# A nanobody interface with KdsC

The target is 3-deoxy-D-manno-octulosonate 8-phosphate phosphatase KdsC from Eubacteriales.

Target sequence: MSFKLLVMDVDGTLTDGKIYITEKGEAFKAFDVKDGYGIKNILHNIGMKSAIITGRISEIVERRAQELEVDWVYQGVADKRECLQNLMDKHRYTKEEVIYVGDDLNDLECMQMAGYSCCPADAHERIKEIADYVAGKCGGAGAVREVIDMLNAKEYREQGGLK

Starting nanobody, numbered sequentially like the target: QVQLQESGGGLVQAGGSLRLSCAASGRTSSLKGMAWFRQTPGKEREFVAAILLIRDVPLYADSVKGRLTISRGNAKNTVSLQMNVLKPDDTAVYYCAASDNGFPVDYDYWGQGTQVTVSS

Modelled complex:
């Protein structure tokens, strides 16, 4: 299996799931710099593309995604399964080429659609049950970086992953 | 506590076939991946094939692709390695490995190994 695309949720995956809201809307989001290094630098060095699919709309997410050079960003998504299917069809990704990282029940269908699925340590229990890989780190605290490091590891690459 | 028992090793002529089997026992409910590795004396242990237990998806090293097939039986936590068109270079001790994660960097449980010898 040769993975080509990493698809990520934001809230609860790239963040710890806390939402900072004022009466004027979203105040801020907190991201882990280790995840950022993994997405921007490590993924590109191993020949993978990245995508974000999120149900929320956030200028903060747009700014972070640009900084990290995320290849495709889909915000305000009502049906994540349909969004992922459309992404895969448009860019001709097979199931076996796609990794999905999610944390809650609205990620379930995407995780089943991907060829390999991952979640943070603090993901919903149902998500941890069906994930192929449960990270030791939590969302917004390096879980995505752990997945990327696993993809980059010499032993995994020699196992015929992303060669 | 998970115990792995390999079987099916032996002596075979080049071009021949063998089928290895590995059964996991003990506290197996959390296993998500199983794999085969091999090792010749004086060399590092080499990945051969792995399988995701949740979705039954295989992964192969390039050196064995097309000749070796990993599969699981109907019984949970049992895997086989069908080895065809064997070459002298396939001579090694074959180890079964298992993990609580699919396709991990490091496997948590290891068997004792079974010898495969391929003669010219």
């Amino acid at each position: 299996m040769s993975f080509k695309l990493l698809v990520m949720d934001v809230d609860g995956t790239l963040t710890d799931g806390k939402i900072y809201i004022t009466e004027k809307g979203e105040a801020f989001k907190a991201f882990d710099v280790k995840d950022g290094y993994g997405i921007k630098n490590i993924l590109h060095n191993i020949g993978m593309k990245s995508a974000i699919i999120t149900g929320r709309i956030s200028e903060i997410v747009e700014r972070r995604a640009q900084e990290l050079e995320v290849d495709w960003v889909y915000q305000g998504v009502a049906d994540k399964r349909e969004c992922l299917q459309n992404l895969m069809d448009k860019h001709r990704y097979t199931k076996e080429e796609v990794i999905y990282v999610g944390d809650d029940l609205n990620d379930l269908e995407c995780m089943q659609m991907a060829g390999y699925s991952c979640c943070p340590a603090d993901a919903h229990e149902r998500i941890k049950e069906i994930a192929d890989y449960v990270a030791g780190k939590c969302g917004g605290a390096g879980a995505v970086r752990e997945v990327i490091d696993m993809l980059n590891a010499k032993e995994y690459r020699e196992q015929g992953g992303l060669k | 506590q998970v115990q792995l028992q390999e079987s099916g090793g032996g002596l075979v002529q080049a071009g021949g076939s063998l089928r290895l089997s590995c059964a996991a026992s003990g506290r197996t409910s959390s296993l998500k991946g199983m794999a085969w590795f091999r090792q010749t004396p004086g060399k590092e242990r080499e990945f051969v094939a792995a399988i995701l237990l949740i979705r039954d998806v295989p992964l192969y090293a390039d050196s064995v692709k097309g000749r070796l097939t990993i599969s699981r039986g109907n019984a949970k936590n049992t895997v086989s390695l069908q080895m065809n068109v064997l070459k002298p270079d396939d001579t090694a001790v074959y180890y079964c490995a298992a993990s609580d994660n699919g396709f991990p960097v490091d496997y948590d449980y290891w068997g004792q190994g079974t010898q495969v010898t391929v003669s010219s």

All structures and binding outcomes here are computed predictions, not measurements.

## CDR3 and the target's tyrosines

Round 1. Tighter or looser binding after F103N?

Prediction: Looser. In the binder's CDR3, Phe103 rests against target Tyr116 and Tyr156. Asn103 instead touches target Met150 and hydrogen-bonds to Tyr133, which apparently does not repay the lost aromatic packing. The starting design remains the template, the best design so far, on which each round builds.

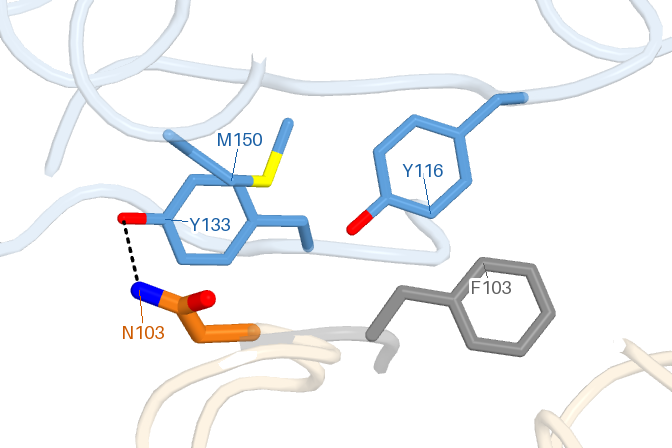
F103N near target Tyr116, Tyr133 and Met150, with the old binder laid onto the new pose; close-ups show old side chains gray, new ones orange and target residues blue. Here and below, any dashes link polar atoms that lie close in one sampled model; the text goes by what most predictions agree on, which may be fewer bonds.

Round 2. Does V105F improve the fit with the target?

Prediction: No, binding worsens sharply. The binder's Val105, in CDR3, touches target Met150 and Ala153, while the variant finds no reliable binding pose. In this loop arrangement, a ring may be too bulky. The template stays.

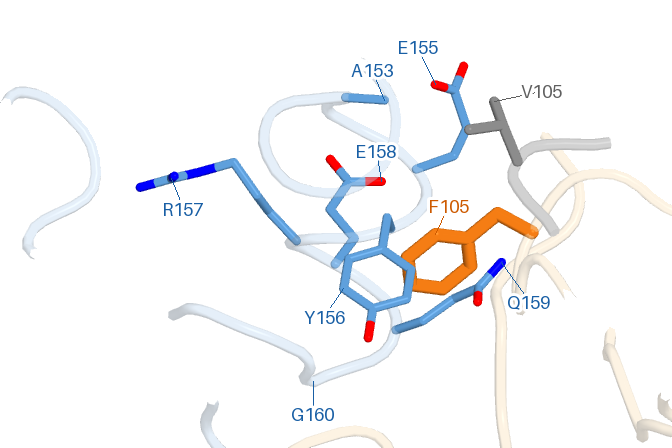
V105F laid onto the earlier pose, near target Ala153, Tyr156 and Gln159.

Round 3. Is P104L expected to increase affinity?

Prediction: No, a large decrease is expected. In CDR3, Pro104 only grazes target Gln159, whereas Leu104 reaches a hydrophobic patch of target Met1, Phe3, Tyr116 and Met150. However, binder Lys32 and Arg55 lose hydrogen bonds to target Lys128 and Ser117, respectively. The new packing may come at the expense of fit elsewhere, and the change is dropped.

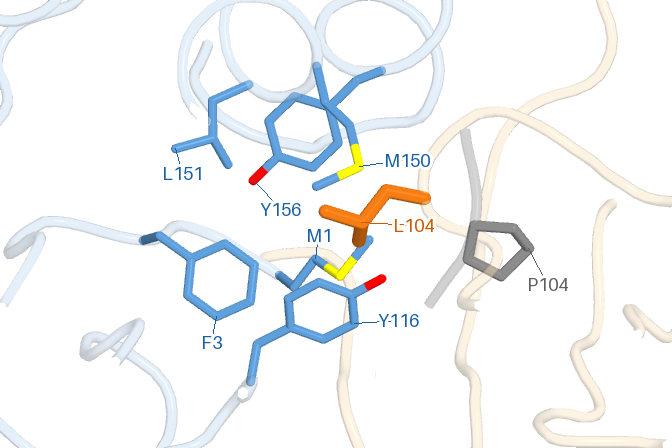
P104L near target Met1, Phe3, Tyr116 and Met150, with the old binder laid onto the new pose.

Round 4. Is F103H bad news for binding?

Prediction: Yes, binding suffers. Like asparagine, histidine trades target Tyr116 and Tyr156 for Tyr133 and Met150. The pose shifts, bringing binder Glu44 near the like-charged target Glu158, and binder Lys32 loses its bond to target Lys128. Either could contribute. The template keeps Phe103.

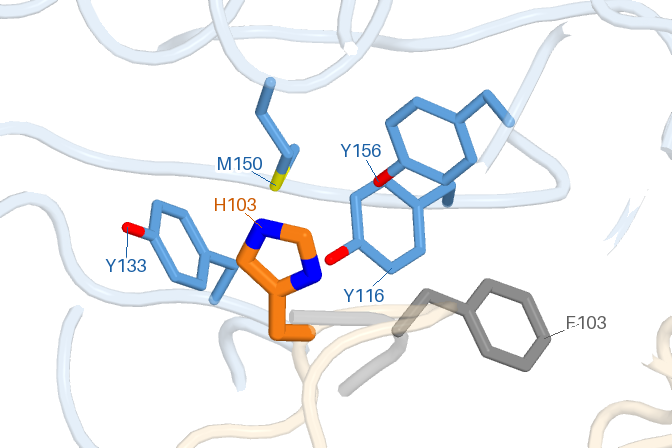
F103H among target Tyr116, Tyr133, Met150 and Tyr156.

Round 5. Would I54K, F103H and P104L together be worth keeping?

Prediction: Yes, binding improves. The pose shifts, with His103 against target Tyr133 and Met150, and Leu104 against target Met1, Phe3, Tyr116, Met150 and Tyr156. In CDR2, Lys54 only skims target Glu129 and its neighbors, much as Ile54 does.

Both CDR3 changes fare worse alone, but together leucine can take over the tyrosines that Phe103 leaves. Lysine may also suit the acidic Glu129. Since I54K is not tested alone, the credit cannot be divided. All three enter the template.

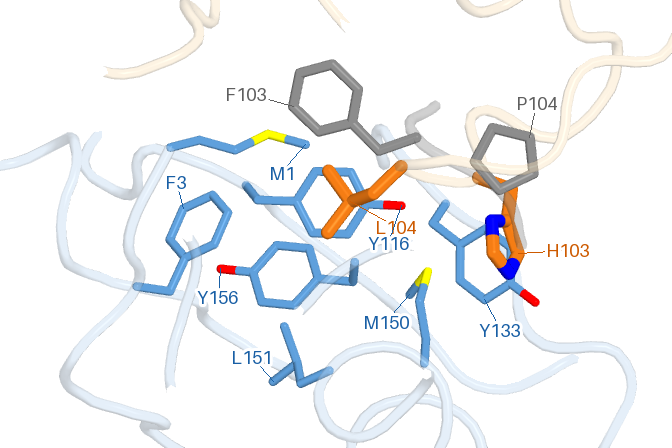
P104L and F103H near target Phe3, Tyr116, Tyr133, Met150 and Tyr156.

## The CDR2 polar contacts and the hydrophobic patch

Round 6. Tighter or looser binding after R55M, H103V and L104M?

Prediction: Much looser, with no dependable pose. The binder's Arg55, in CDR2, forms a salt bridge with target Asp132 and hydrogen bonds to the backbone of Gln112, Ala114 and Gly115. Methionine's side chain can supply neither. The CDR3 residues around target Met150 change too, so the cause is not isolated. None is kept.

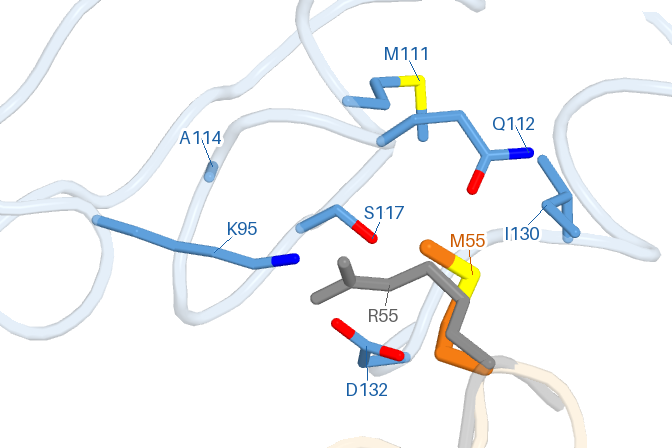
R55M laid onto the earlier pose, near target Gln112, Ala114 and Asp132.

Round 7. Does H103E improve complementarity at the interface?

Prediction: No, binding worsens greatly. Glu103 still touches target Tyr133 but loses Met150. A negative charge probably suits this largely nonpolar surface less well than a histidine ring does. His103 stays.

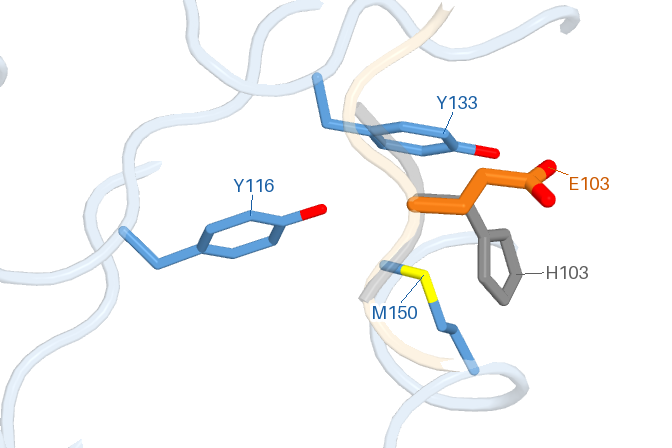
H103E beside target Tyr116, Tyr133 and Met150.

Round 8. Are K54I, L104P and V105G expected to raise affinity?

Prediction: No, a steep fall is expected, and no pose is trustworthy. The first two changes restore starting residues, removing the charge near target Glu129 and the leucine in the hydrophobic patch. Glycine removes the side chain of Val105, which in this template meets target Glu155, Tyr156 and Gln159. Lost packing is a plausible cause, though the changes cannot be separated. The template stands.

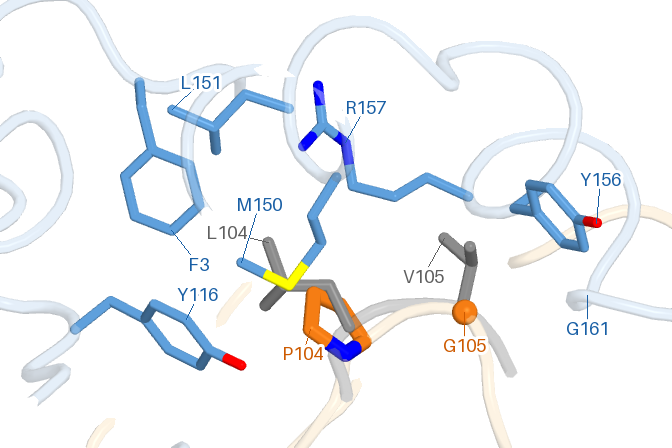
L104P and V105G near target Phe3, Tyr116, Met150 and Tyr156.

Round 9. Does L104I spell trouble for binding?

Prediction: Yes, binding declines. Ile104 retains target Phe3, Tyr116 and Met150 but lets go of Met1 and Tyr156. Isoleucine is as large as leucine but branches nearer the backbone, so shape seems to matter as well as hydrophobicity. Leu104 remains.

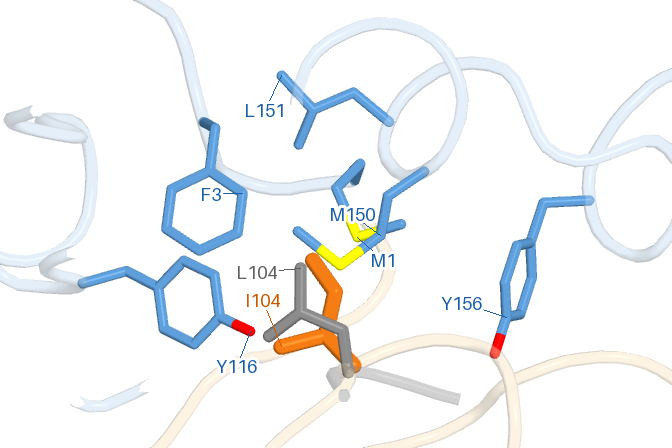
L104I among target Met1, Phe3, Tyr116, Met150 and Tyr156.

Round 10. If K32P, R55E and G102N were adopted, would they be worth keeping?

Prediction: No, binding falls steeply, without a credible pose. Proline cannot reproduce the hydrogen bonds from the binder's CDR1 Lys32 to the backbone of target Lys128 and Ala131. Glu55 would put a negative charge by target Asp132. Asn102 adds bulk where the binder's glycine backbone bonds to target Tyr116. Any of these could be responsible, and all are discarded.

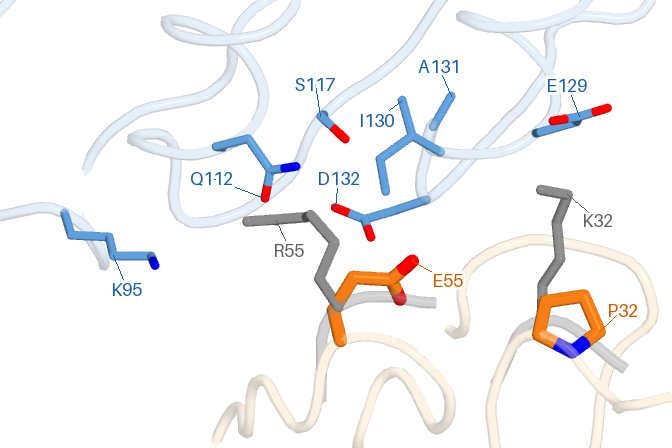
R55E and K32P laid onto the earlier pose, near target Lys95, Ala131 and Asp132.

Round 11. Tighter or looser binding after L104M?

Prediction: Far looser. Met104 keeps most of leucine's partners, exchanging target Tyr156 for Leu151, while binder Lys32 loses its bond to target Ala131. Methionine's flexibility may carry a cost, but these modest differences do not explain so large a drop. The template is unchanged.

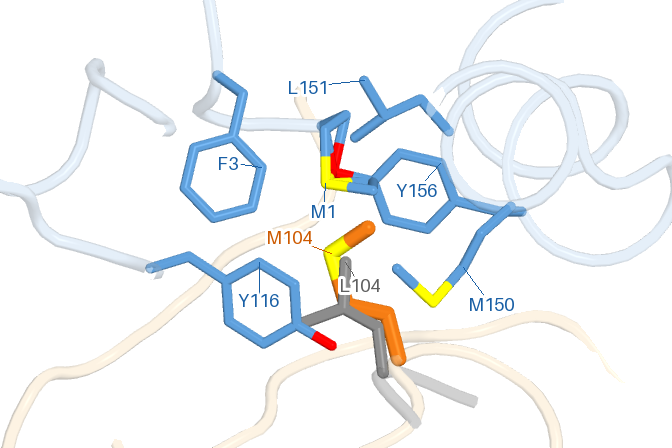
L104M near target Tyr116, Met150, Leu151 and Tyr156.

Round 12. Do L59E, N101R and L104F improve the fit?

Prediction: No, binding worsens. In CDR2, Glu59 replaces leucine's packing against target Met1 with a backbone hydrogen bond and forms a salt bridge with target Lys154, but sits near Glu158. In CDR3, Arg101 keeps target Tyr133 and adds a salt bridge with Glu146. Phe104 occupies the hydrophobic patch but loses target Tyr156.

The pose shifts, and the binder's framework Phe47 leaves target Met1 and Gln159. The new salt bridges apparently do not offset the rearranged packing, and the set is dropped.

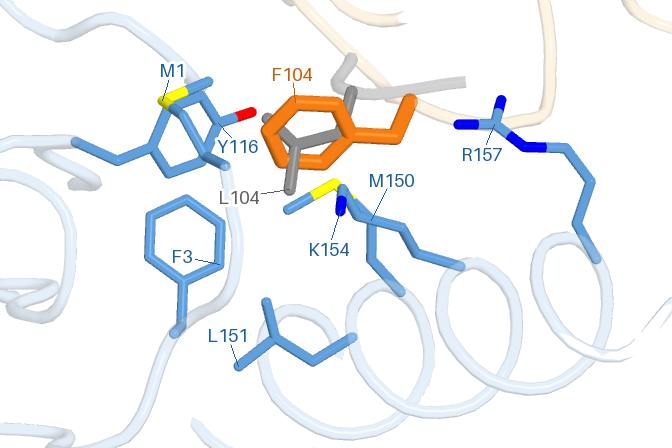
L104F near target Phe3, Tyr116, Met150, Lys154 and Arg157.

## CDR1, CDR3 and the target's C-terminal helix

Round 13. Is K32R expected to increase affinity?

Prediction: Yes, an increase is expected. Arg32 keeps lysine's hydrogen bonds to the backbone of target Lys128 and Ala131, and also rests against Val134. Binder Asn101 gains a backbone hydrogen bond with that same valine. Arginine's longer reach and broad, flat tip probably settle this edge of the interface. K32R joins the template.

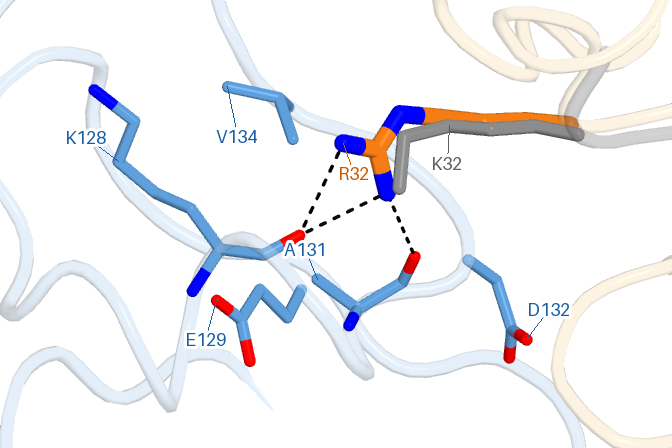
K32R beside target Lys128, Ala131 and Val134.

Round 14. Are K54L, H103R and V105F bad news for binding?

Prediction: Yes, binding suffers badly. Lys54, now touching target Glu129, gives way to a leucine against Ile130. Arg103 keeps histidine's partners and adds a hydrogen bond to target Tyr133, while Phe105 extends to target Met1 and Gln159. Meanwhile binder Arg32 loses target Val134, and binder Leu104 loses target Phe3. These losses may matter, but no single change can be blamed. The template holds.

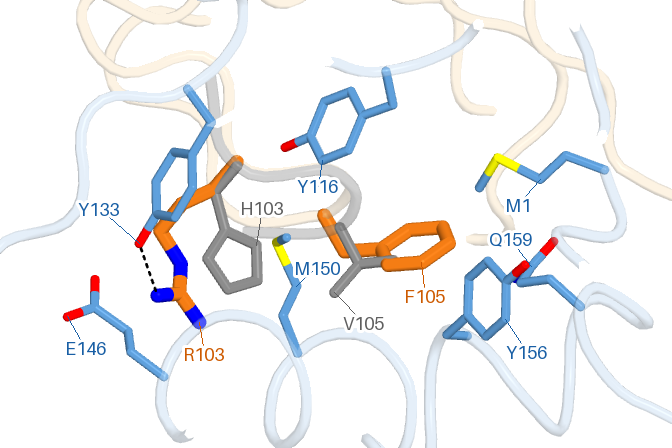
V105F and H103R near target Met1, Tyr133, Met150, Tyr156 and Gln159.

Round 15. Would V105F alone be worth keeping?

Prediction: Yes, binding improves. Val105 touches target Glu155 and Tyr156; the phenylalanine ring keeps both and adds Met1, Met150 and Gln159. Binder Leu104 gives up target Tyr156, and the binder's framework Glu44 gains a salt bridge with target Lys154.

The same change fares far worse in round 2, so the intervening changes probably reposition the loop to make room. The result also points to K54L, H103R or their combination with Phe105 as the trouble in round 14. V105F enters the template.

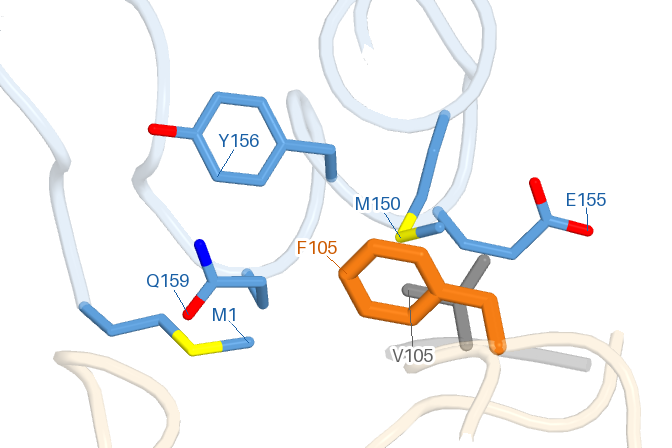
V105F among target Met1, Met150, Glu155, Tyr156 and Gln159.

Round 16. Tighter or looser binding after H103A?

Prediction: Looser. Ala103 touches target Tyr133 but no longer reaches Met150, and binder Phe105 loses Met150 as well. The histidine ring seems both to cover this surface and to support the loop's fit, so it stays.

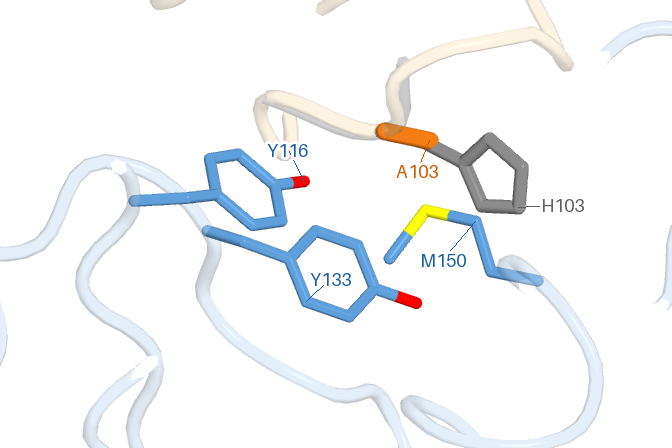
H103A beside target Tyr116, Tyr133 and Met150.

Round 17. Do R55K, V57I and N101Q improve complementarity?

Prediction: No, binding worsens. Lys55 keeps the salt bridge with target Asp132, but its hydrogen bonds move from target Gln112 and Gly115 to Met111 and Ser117. In CDR2, Ile57 presses against target Met1 and Gly115, where valine only brushes Gly115. Gln101 adds a hydrogen bond to target Val134.

However, the binder's framework Phe47, Tyr60 and Asp62 all lose hold of target Met1. That may outweigh the gains, though the responsible change is unknown. None is carried forward.

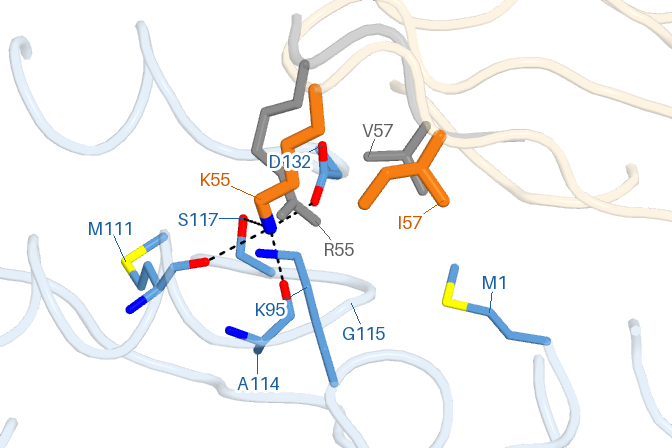
R55K and V57I near target Met1, Met111, Gly115, Ser117 and Asp132.

Round 18. Are R32K, N101P and F105D expected to raise affinity?

Prediction: No, a large decrease is expected, with no convincing pose. R32K undoes the change from round 13. Proline lacks a backbone NH, which may break the binder's bond from position 101 to target Val134. Asp105 puts a small, charged group where a ring meets target Met150, Tyr156 and the acidic Glu155. Each could contribute, and the template stays.

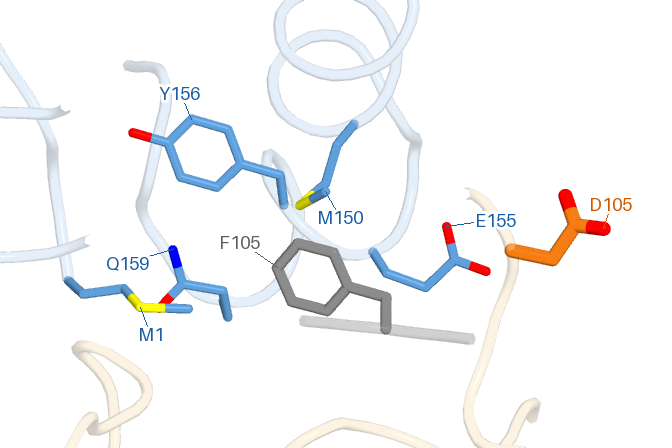
F105D laid onto the earlier pose, near target Met150, Glu155 and Tyr156.

## What the target wants from a binder

The best design overall comes from round 15 and carries K32R, I54K, F103H, P104L and V105F. It is predicted to bind far better than the start, with a confidently modelled interface.

Final sequence: QVQLQESGGGLVQAGGSLRLSCAASGRTSSLRGMAWFRQTPGKEREFVAAILLKRDVPLYADSVKGRLTISRGNAKNTVSLQMNVLKPDDTAVYYCAASDNGHLFDYDYWGQGTQVTVSS

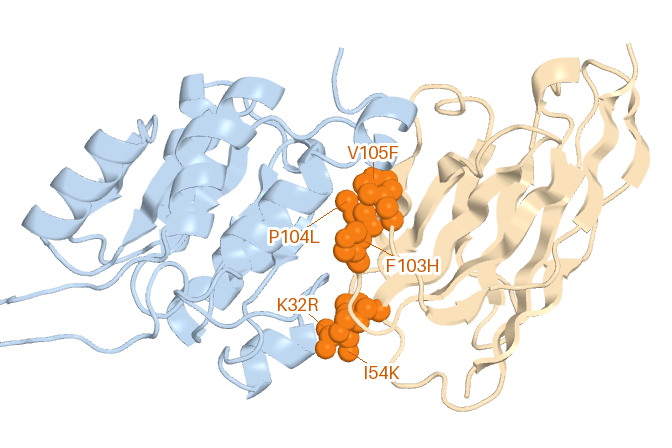
The whole final complex, with the target pale blue, the binder pale orange and side chains that differ from the start as orange spheres.

The predictions favor a CDR3 that covers the target's hydrophobic patch with matched shapes: a histidine ring at binder position 103 against Tyr133 and Met150, leucine at 104 against Met1, Tyr116 and Met150, and phenylalanine at 105 reaching Tyr156 and Gln159. These choices depend on context, since each fares worse when placed alone in the starting design.

Beside the patch, the predictions favor positive binder side chains. Arg32 bonds to the backbone of target Lys128 and Ala131, Arg55 pairs with target Asp132, and Lys54 meets target Glu129. Only the preference at 32 is tested alone. The favored pose also keeps backbone bonds from binder Asn101 and Gly102 to target Val134 and Tyr116, and framework contacts with target Met1 and Gln159.

In this setting, the predictions argue against alanine or glutamate at binder position 103 and against isoleucine or methionine at 104. Less certainly, they disfavor removing the positive charge at 55 or putting glycine or aspartate at 105. Avoid judging a change by its new contacts alone, because these often come with losses elsewhere in the interface.